# Tuning a minibinder against a thiol-disulfide oxidoreductase

The target is a thiol-disulfide oxidoreductase from Rhodobacterales.

Target sequence: MTTRILFNEDCPICNAEICHYQKYAEANDIELYFDQLGKADLSVYGVNKDQAAKRLHVISDGKILHGLPAFRAIWTLMPRYKLLAIVTNIPVIREIATFTYDKILAPILYKSHLRRQAKKAKQT

Starting binder: SEREAFEAMVRFAEKMADKMDEDMAEELREYIREARETGNTLLLLSIFLFIYRYFYFAGNSDGNQ

A model of the two together, with the target as the first chain:
Amino acid sequence: MTTRILFNEDCPICNAEICHYQKYAEANDIELYFDQLGKADLSVYGVNKDQAAKRLHVISDGKILHGLPAFRAIWTLMPRYKLLAIVTNIPVIREIATFTYDKILAPILYKSHLRRQAKKAKQT
Amino acid sequence: SEREAFEAMVRFAEKMADKMDEDMAEELREYIREARETGNTLLLLSIFLFIYRYFYFAGNSDGNQ
């Protein structure tokens, strides 16, 4: 069973969260593989660069997951975060969390990513 | 009252946005303004979940919550 995570290393908060999970997994001998958006073979995830920047992608048990389901796949494997996976999958809570991620969190992070890219282009 | 609580939460969200990276703060402030204008409780809750996650991982890089 292999779990792979595709994350946007250019997003400061995304990078901080995933690096936190990476450290936790290493300290607890949890086998997770982490792929950076800028370096990975995106065809393995079935996405292009822009799609990868919009949402977290995870391969778990041969299935490609994105968004909140991708986070739950990671959380389920980490005892510290397992309750979060359970709680965010309870029907009413699941719908609220899915709305929050899909309509608020992901768009804010993606638009912030675009602003950072535009600033870097001007600074060059 | 419920209205007073909602407005207090909006003010808190605005204060937290002022402490964020400006690229994120600018986007978040637009969502906060929309929540204030529409009274959309689900939108405001979603804003709070974003704020919590932001500072949770920012706080973890400092090694303290």

All structures and binding effects here are computed predictions, not laboratory measurements.

## Round 1: M24F, Y31E, R53L

The starting binder, our first reference, has no reliable modelled pose, so the contacts of its M24 and Y31 (helix 2) and R53 (helix 3) are unknown. Which way, if any, would these swaps move predicted binding?

Result: Downward. The variant also lacks a dependable pose, so contacts offer no explanation. The reference stays.

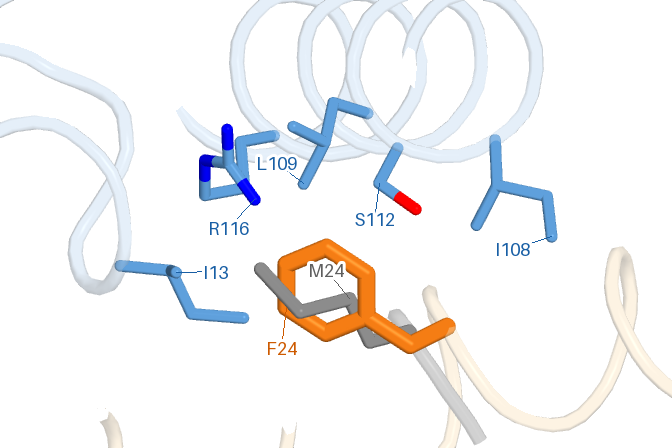
M24F near target I13, L109 and S112, with the old side chain gray, the new one orange and target residues blue. Each close-up shows one of several predicted models, with close polar atoms joined by dashes; the text goes by what most predictions agree on, which may be fewer bonds.

## Round 2: M24F, A58V

Binder A58 lies in helix 3 and, like M24, has no known partners. How does this pair stack up against the reference on predicted binding?

Result: Ahead of it, and both swaps are kept. A pose emerges, with binder F24 against target C11, P12, I13, L109 and S112, and binder V58 against target I13. Covering this largely nonpolar patch probably helps, though round 1 shows that M24F does not guarantee a gain.

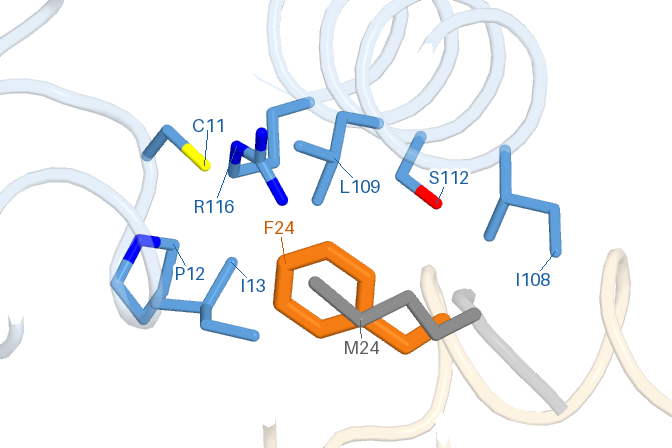
M24F beside target C11, P12, I13, L109 and S112.

## Round 3: F24E, S46A, Y56F, V58A

Binder F24 and V58 share target I13. In helix 3, binder S46 touches target I104, and binder Y56 hydrogen-bonds to target Y81. Are these swaps a help, a hindrance or neither for modelled binding?

Result: A major hindrance, and the reference stands. No reliable pose remains. A charge in the nonpolar patch is a plausible cause, but the other swaps also strip away packing or hydroxyl groups.

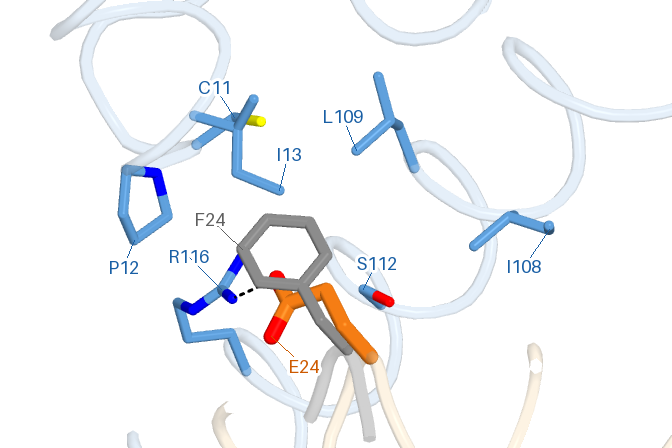
F24E beside target P12, I13 and L109.

## Round 4: D21S, Y54E, V58D

Binder D21, in a loop, grazes target R116, while Y54 and V58 on binder helix 3 rest against target I13. What would you anticipate for binding?

Result: A steep predicted decline, so the swaps are dropped. The pose becomes uncertain, perhaps because carboxylates make poor neighbours for an isoleucine.

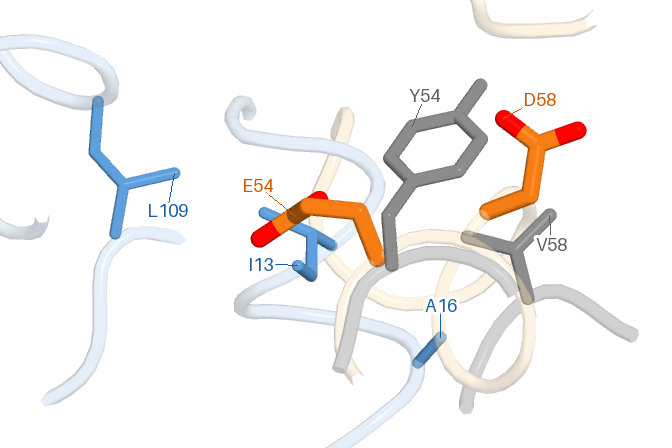
V58D and Y54E overlaid on the reference pose, near target I13, A16 and L109.

## Round 5: E26N, E27D, F57L

On binder helix 2, E26 touches target R115, while E27 salt-bridges to it and meets target K111. Binder F57, on helix 3, lies against target A16, E17, H20 and Y21. What is the expected binding outcome?

Result: Likely much impaired relative to the reference, which stays. The variant has no trustworthy placement. A shorter acid may miss the salt bridge, and leucine may cover less surface than the ring.

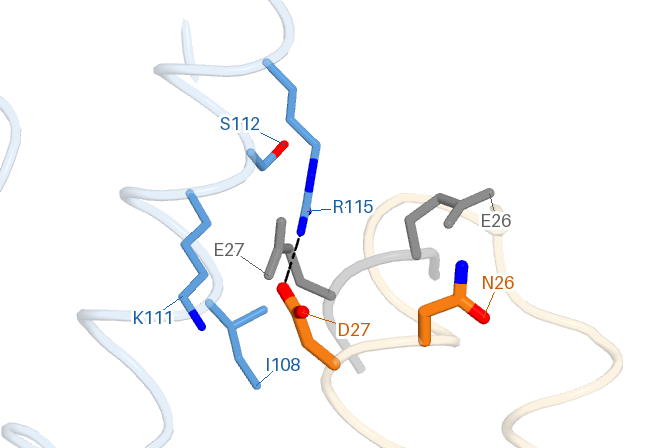
E27D and E26N near target K111 and R115.

## Round 6: E27F, L28P

Binder E27 pairs with target R115, and its helix neighbour L28 brushes target I108. In what direction would predicted binding move?

Result: Sharply downward, and neither swap is kept. The model finds no convincing pose. Phenylalanine cannot form a salt bridge and proline tends to disrupt helices, so either could be responsible.

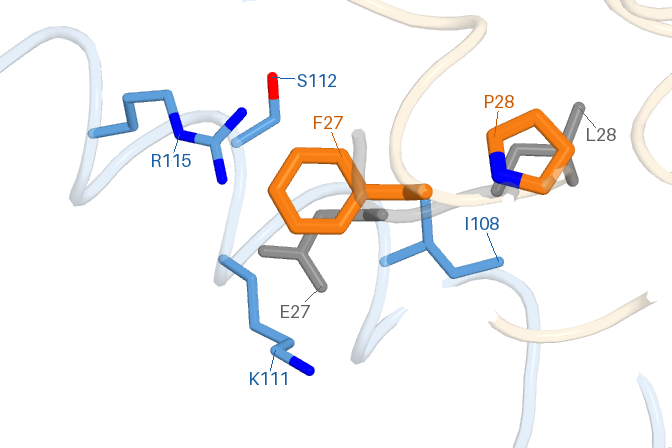
E27F and L28P near target I108, K111 and R115.

## Round 7: F24S, Y54V

The rings of binder F24 and Y54 both press on target I13. How does a variant with smaller side chains compare on modelled binding?

Result: Far behind the reference, which holds. No dependable pose survives, plausibly because serine and valine are too short to fill the space around that isoleucine.

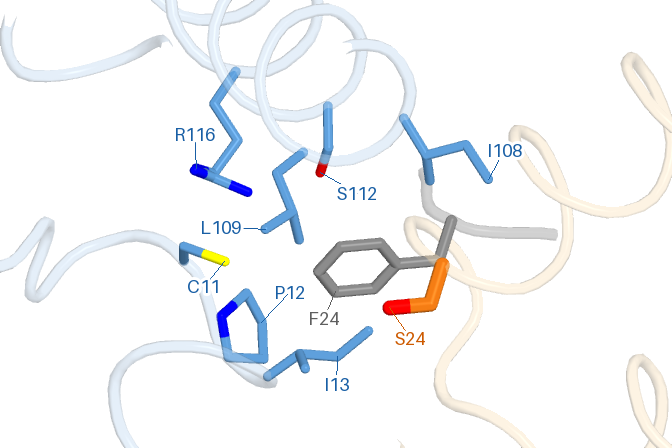
F24S beside target P12, I13 and L109.

## Round 8: D23Q, E27L

Binder D23, in helix 2, makes a backbone hydrogen bond to target S112, touches target R115 and R116, and salt-bridges to target K119. Binder E27 pairs with target R115. What is your verdict on making both neutral?

Result: A large predicted hindrance to binding, leaving the reference unchanged. The binder cannot be placed reliably, which suggests that this positively charged target helix needs acidic partners.

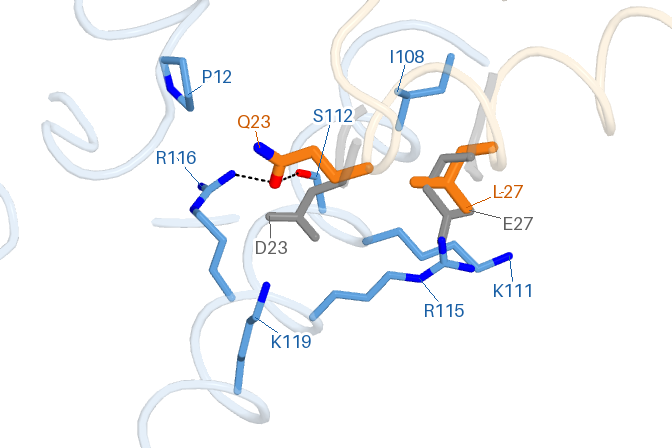
E27L and D23Q near target S112, R115 and K119.

## Round 9: L28V, E34R

In binder helix 2, L28 only skims target I108, and E34 has no lasting target contact. What would you expect these swaps to do to binding?

Result: A predicted improvement, and this becomes the reference. Binder V28 still skims target I108 and binder R34 stays clear, but binder Y31 gains a hydrogen bond to target K111. The benefit may be indirect and cannot be assigned to either swap.

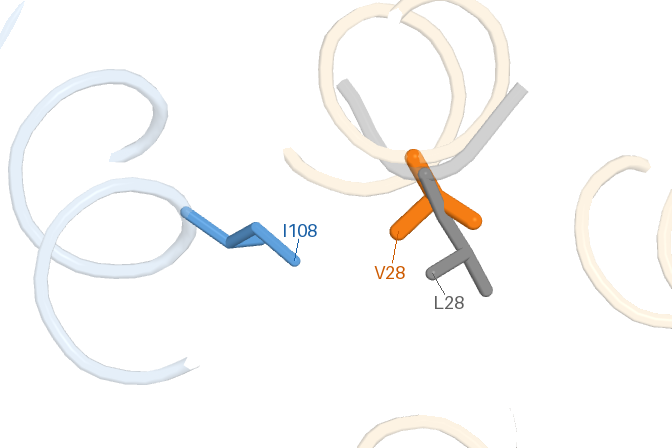
L28V beside target I108.

## Round 10: E27H, F50L

Binder E27 holds its salt bridge to target R115, while F50, on binder helix 3, nestles against target L105, I108 and L109. How is binding expected to fare?

Result: Likely much worse than the reference, so both swaps are discarded. The pose is unresolved. Losing the negative charge, shrinking a hydrophobic anchor, or both could explain it.

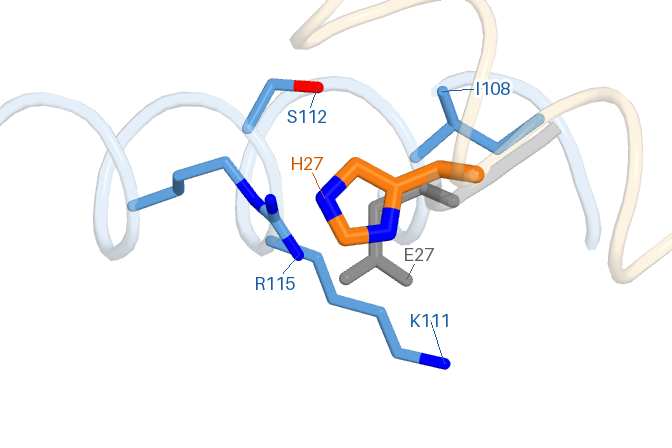
E27H near target K111 and R115.

## Round 11: F24Y, L49I, S61A

Binder F24 contacts target P12, I13, L109 and S112. In helix 3, binder L49 lightly touches target T100 and L105, and binder S61 has no stable partner. Which way does predicted binding go?

Result: Upward, and all three swaps carry forward. Binder Y24 keeps the ring's contacts and adds a hydrogen bond to the backbone of target I13, which may contribute. Contacts at the other two positions are unchanged.

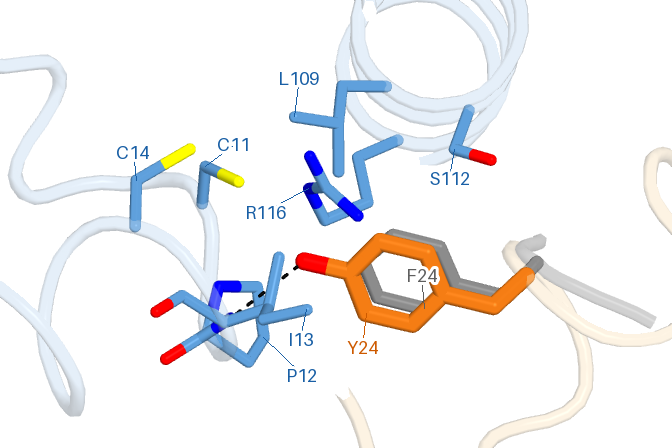
F24Y beside target P12, I13, L109 and S112.

## Round 12: Y24F, E30K, L43I, D62K

Binder Y24 hydrogen-bonds to target I13, and binder L43 (helix 3) leans on target I104. Binder E30 (helix 2) and D62 (helix 3) make no persistent contact. How does this variant stack up on predicted binding?

Result: Ahead, making it the reference. Binder F24 loses the hydrogen bond but touches target C11, binder I43 keeps target I104, and binder V28 settles against target I108. However, binder Y31 loses its bond to target K111, and binder K30 sits near the like-charged target R115. These mixed changes do not clearly explain the gain, but both hydrogen bonds appear dispensable.

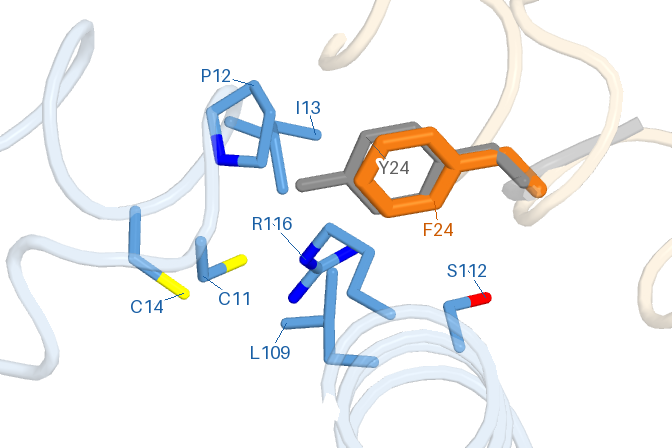
Y24F beside target C11, P12 and I13.

## Round 13: F24W, F50W, Y54L

Binder F24, F50 and Y54 surround target I13, with F50 also reaching target L105, I108 and L109. Would resizing them help modelled binding, hinder it or do neither?

Result: Hinder it greatly, so the reference remains. No credible pose is found. The tryptophans may be too bulky, and leucine may replace the tyrosine ring poorly.

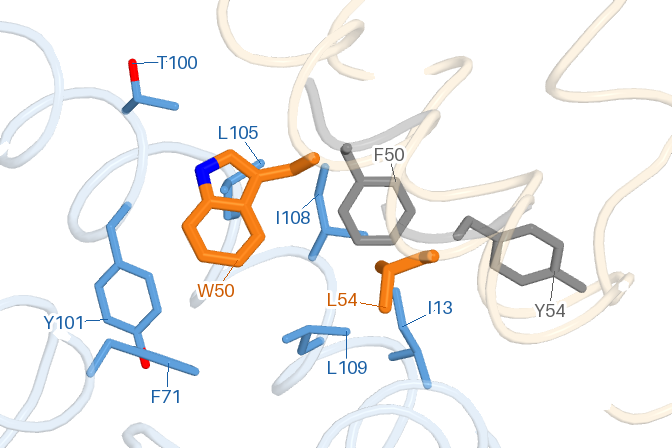
F50W and Y54L overlaid on the reference pose, near target I13, L105 and L109.

## Round 14: Y31L, F50R, A61M

Binder Y31 lies on target I104 and I108, binder F50 occupies the hydrophobic patch around target L105, and binder A61 grazes target A16. What binding outcome do you anticipate?

Result: A large predicted decline, and the swaps are set aside. The variant has no reliable pose. Arginine's charge among nonpolar side chains is the likeliest cause, though it is not tested alone.

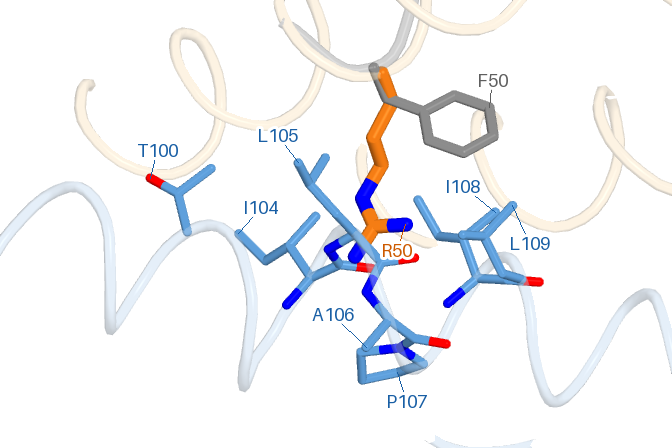
F50R overlaid on the reference pose, near target L105, I108 and L109.

## Round 15: Y31M, R53H

Binder Y31 contacts target I104 and I108, and binder R53 salt-bridges to target E17. What is the expected effect on binding?

Result: Likely improved over the reference, which this variant replaces. Binder M31 retains target I104. Binder H53 hydrogen-bonds to target E17 and touches target I13, while binder I49 now rests on target T100. Closer packing may outweigh the lost salt bridge.

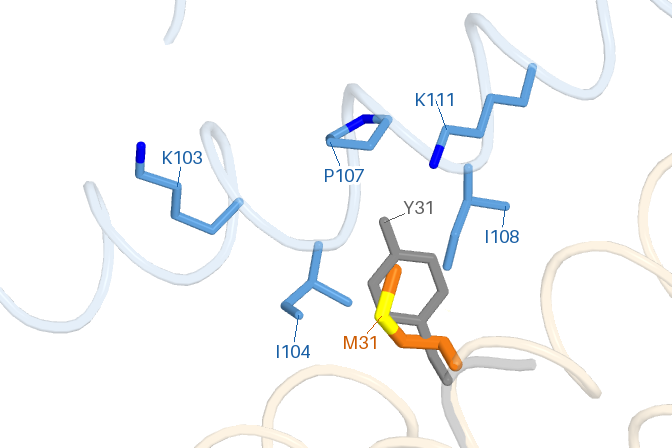
Y31M near target I104, I108 and K111.

## Round 16: E2P, M31E, G63N

Binder M31 touches target I104, while binder E2 (helix 1) and G63 (helix 3) have no steady partners. Where would these swaps take predicted binding?

Result: Upward, and they are kept. Binder E31 lies against target I108, while binder P2 and N63 stay off the interface. Nearby target lysines might favor an acid, but no salt bridge appears and E31 was also in the losing round 1 variant, so the cause is unclear.

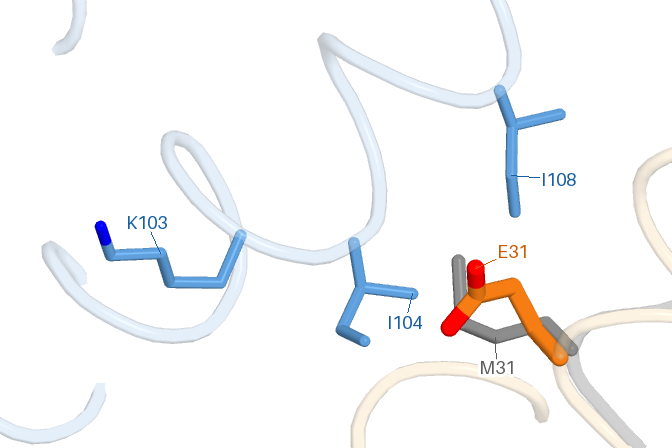
M31E near target K103, I104 and I108.

## What the target wants

The round 16 design is the overall best, with a confidently modelled interface and far better predicted binding than the start.

Final binder: SPREAFEAMVRFAEKMADKMDEDFAEEVRKEIRRARETGNTLILLSIFIFIYHYFYFVGNAKNNQ

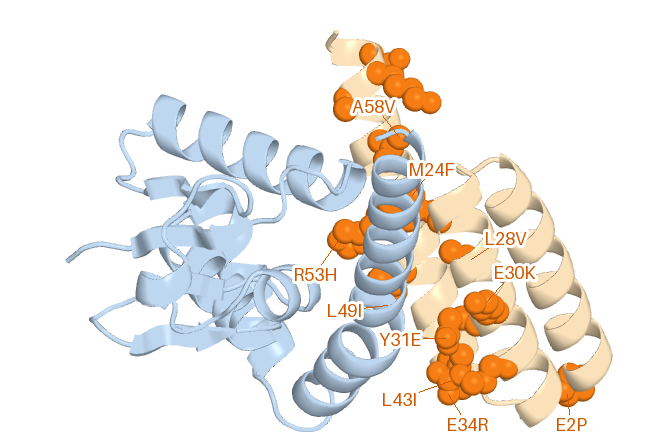
The final complex, with the target pale blue, the binder pale orange and side chains that differ from the start as orange spheres.

Because swaps always come in groups, each position's role is an inference. The predictions favor aromatic rings over the target's nonpolar surface: phenylalanine or tyrosine at binder position 24 against target P12 and I13, binder F50 against target I13, L105, I108 and L109, binder Y54 on target I13, and binder F57 on target A16, E17 and H20.

They also favor acids at binder D23 and E27, paired with target K119 and R115 respectively. Binder V28, S46 and I49 supply smaller contacts around target T100, I104 and I108, while binder position 31 accepts varied chemistry.

The predictions disfavor designs that put charged, smaller or tryptophan side chains in the aromatic cluster, neutralize or shorten the key acids, or place proline within binder helix 2.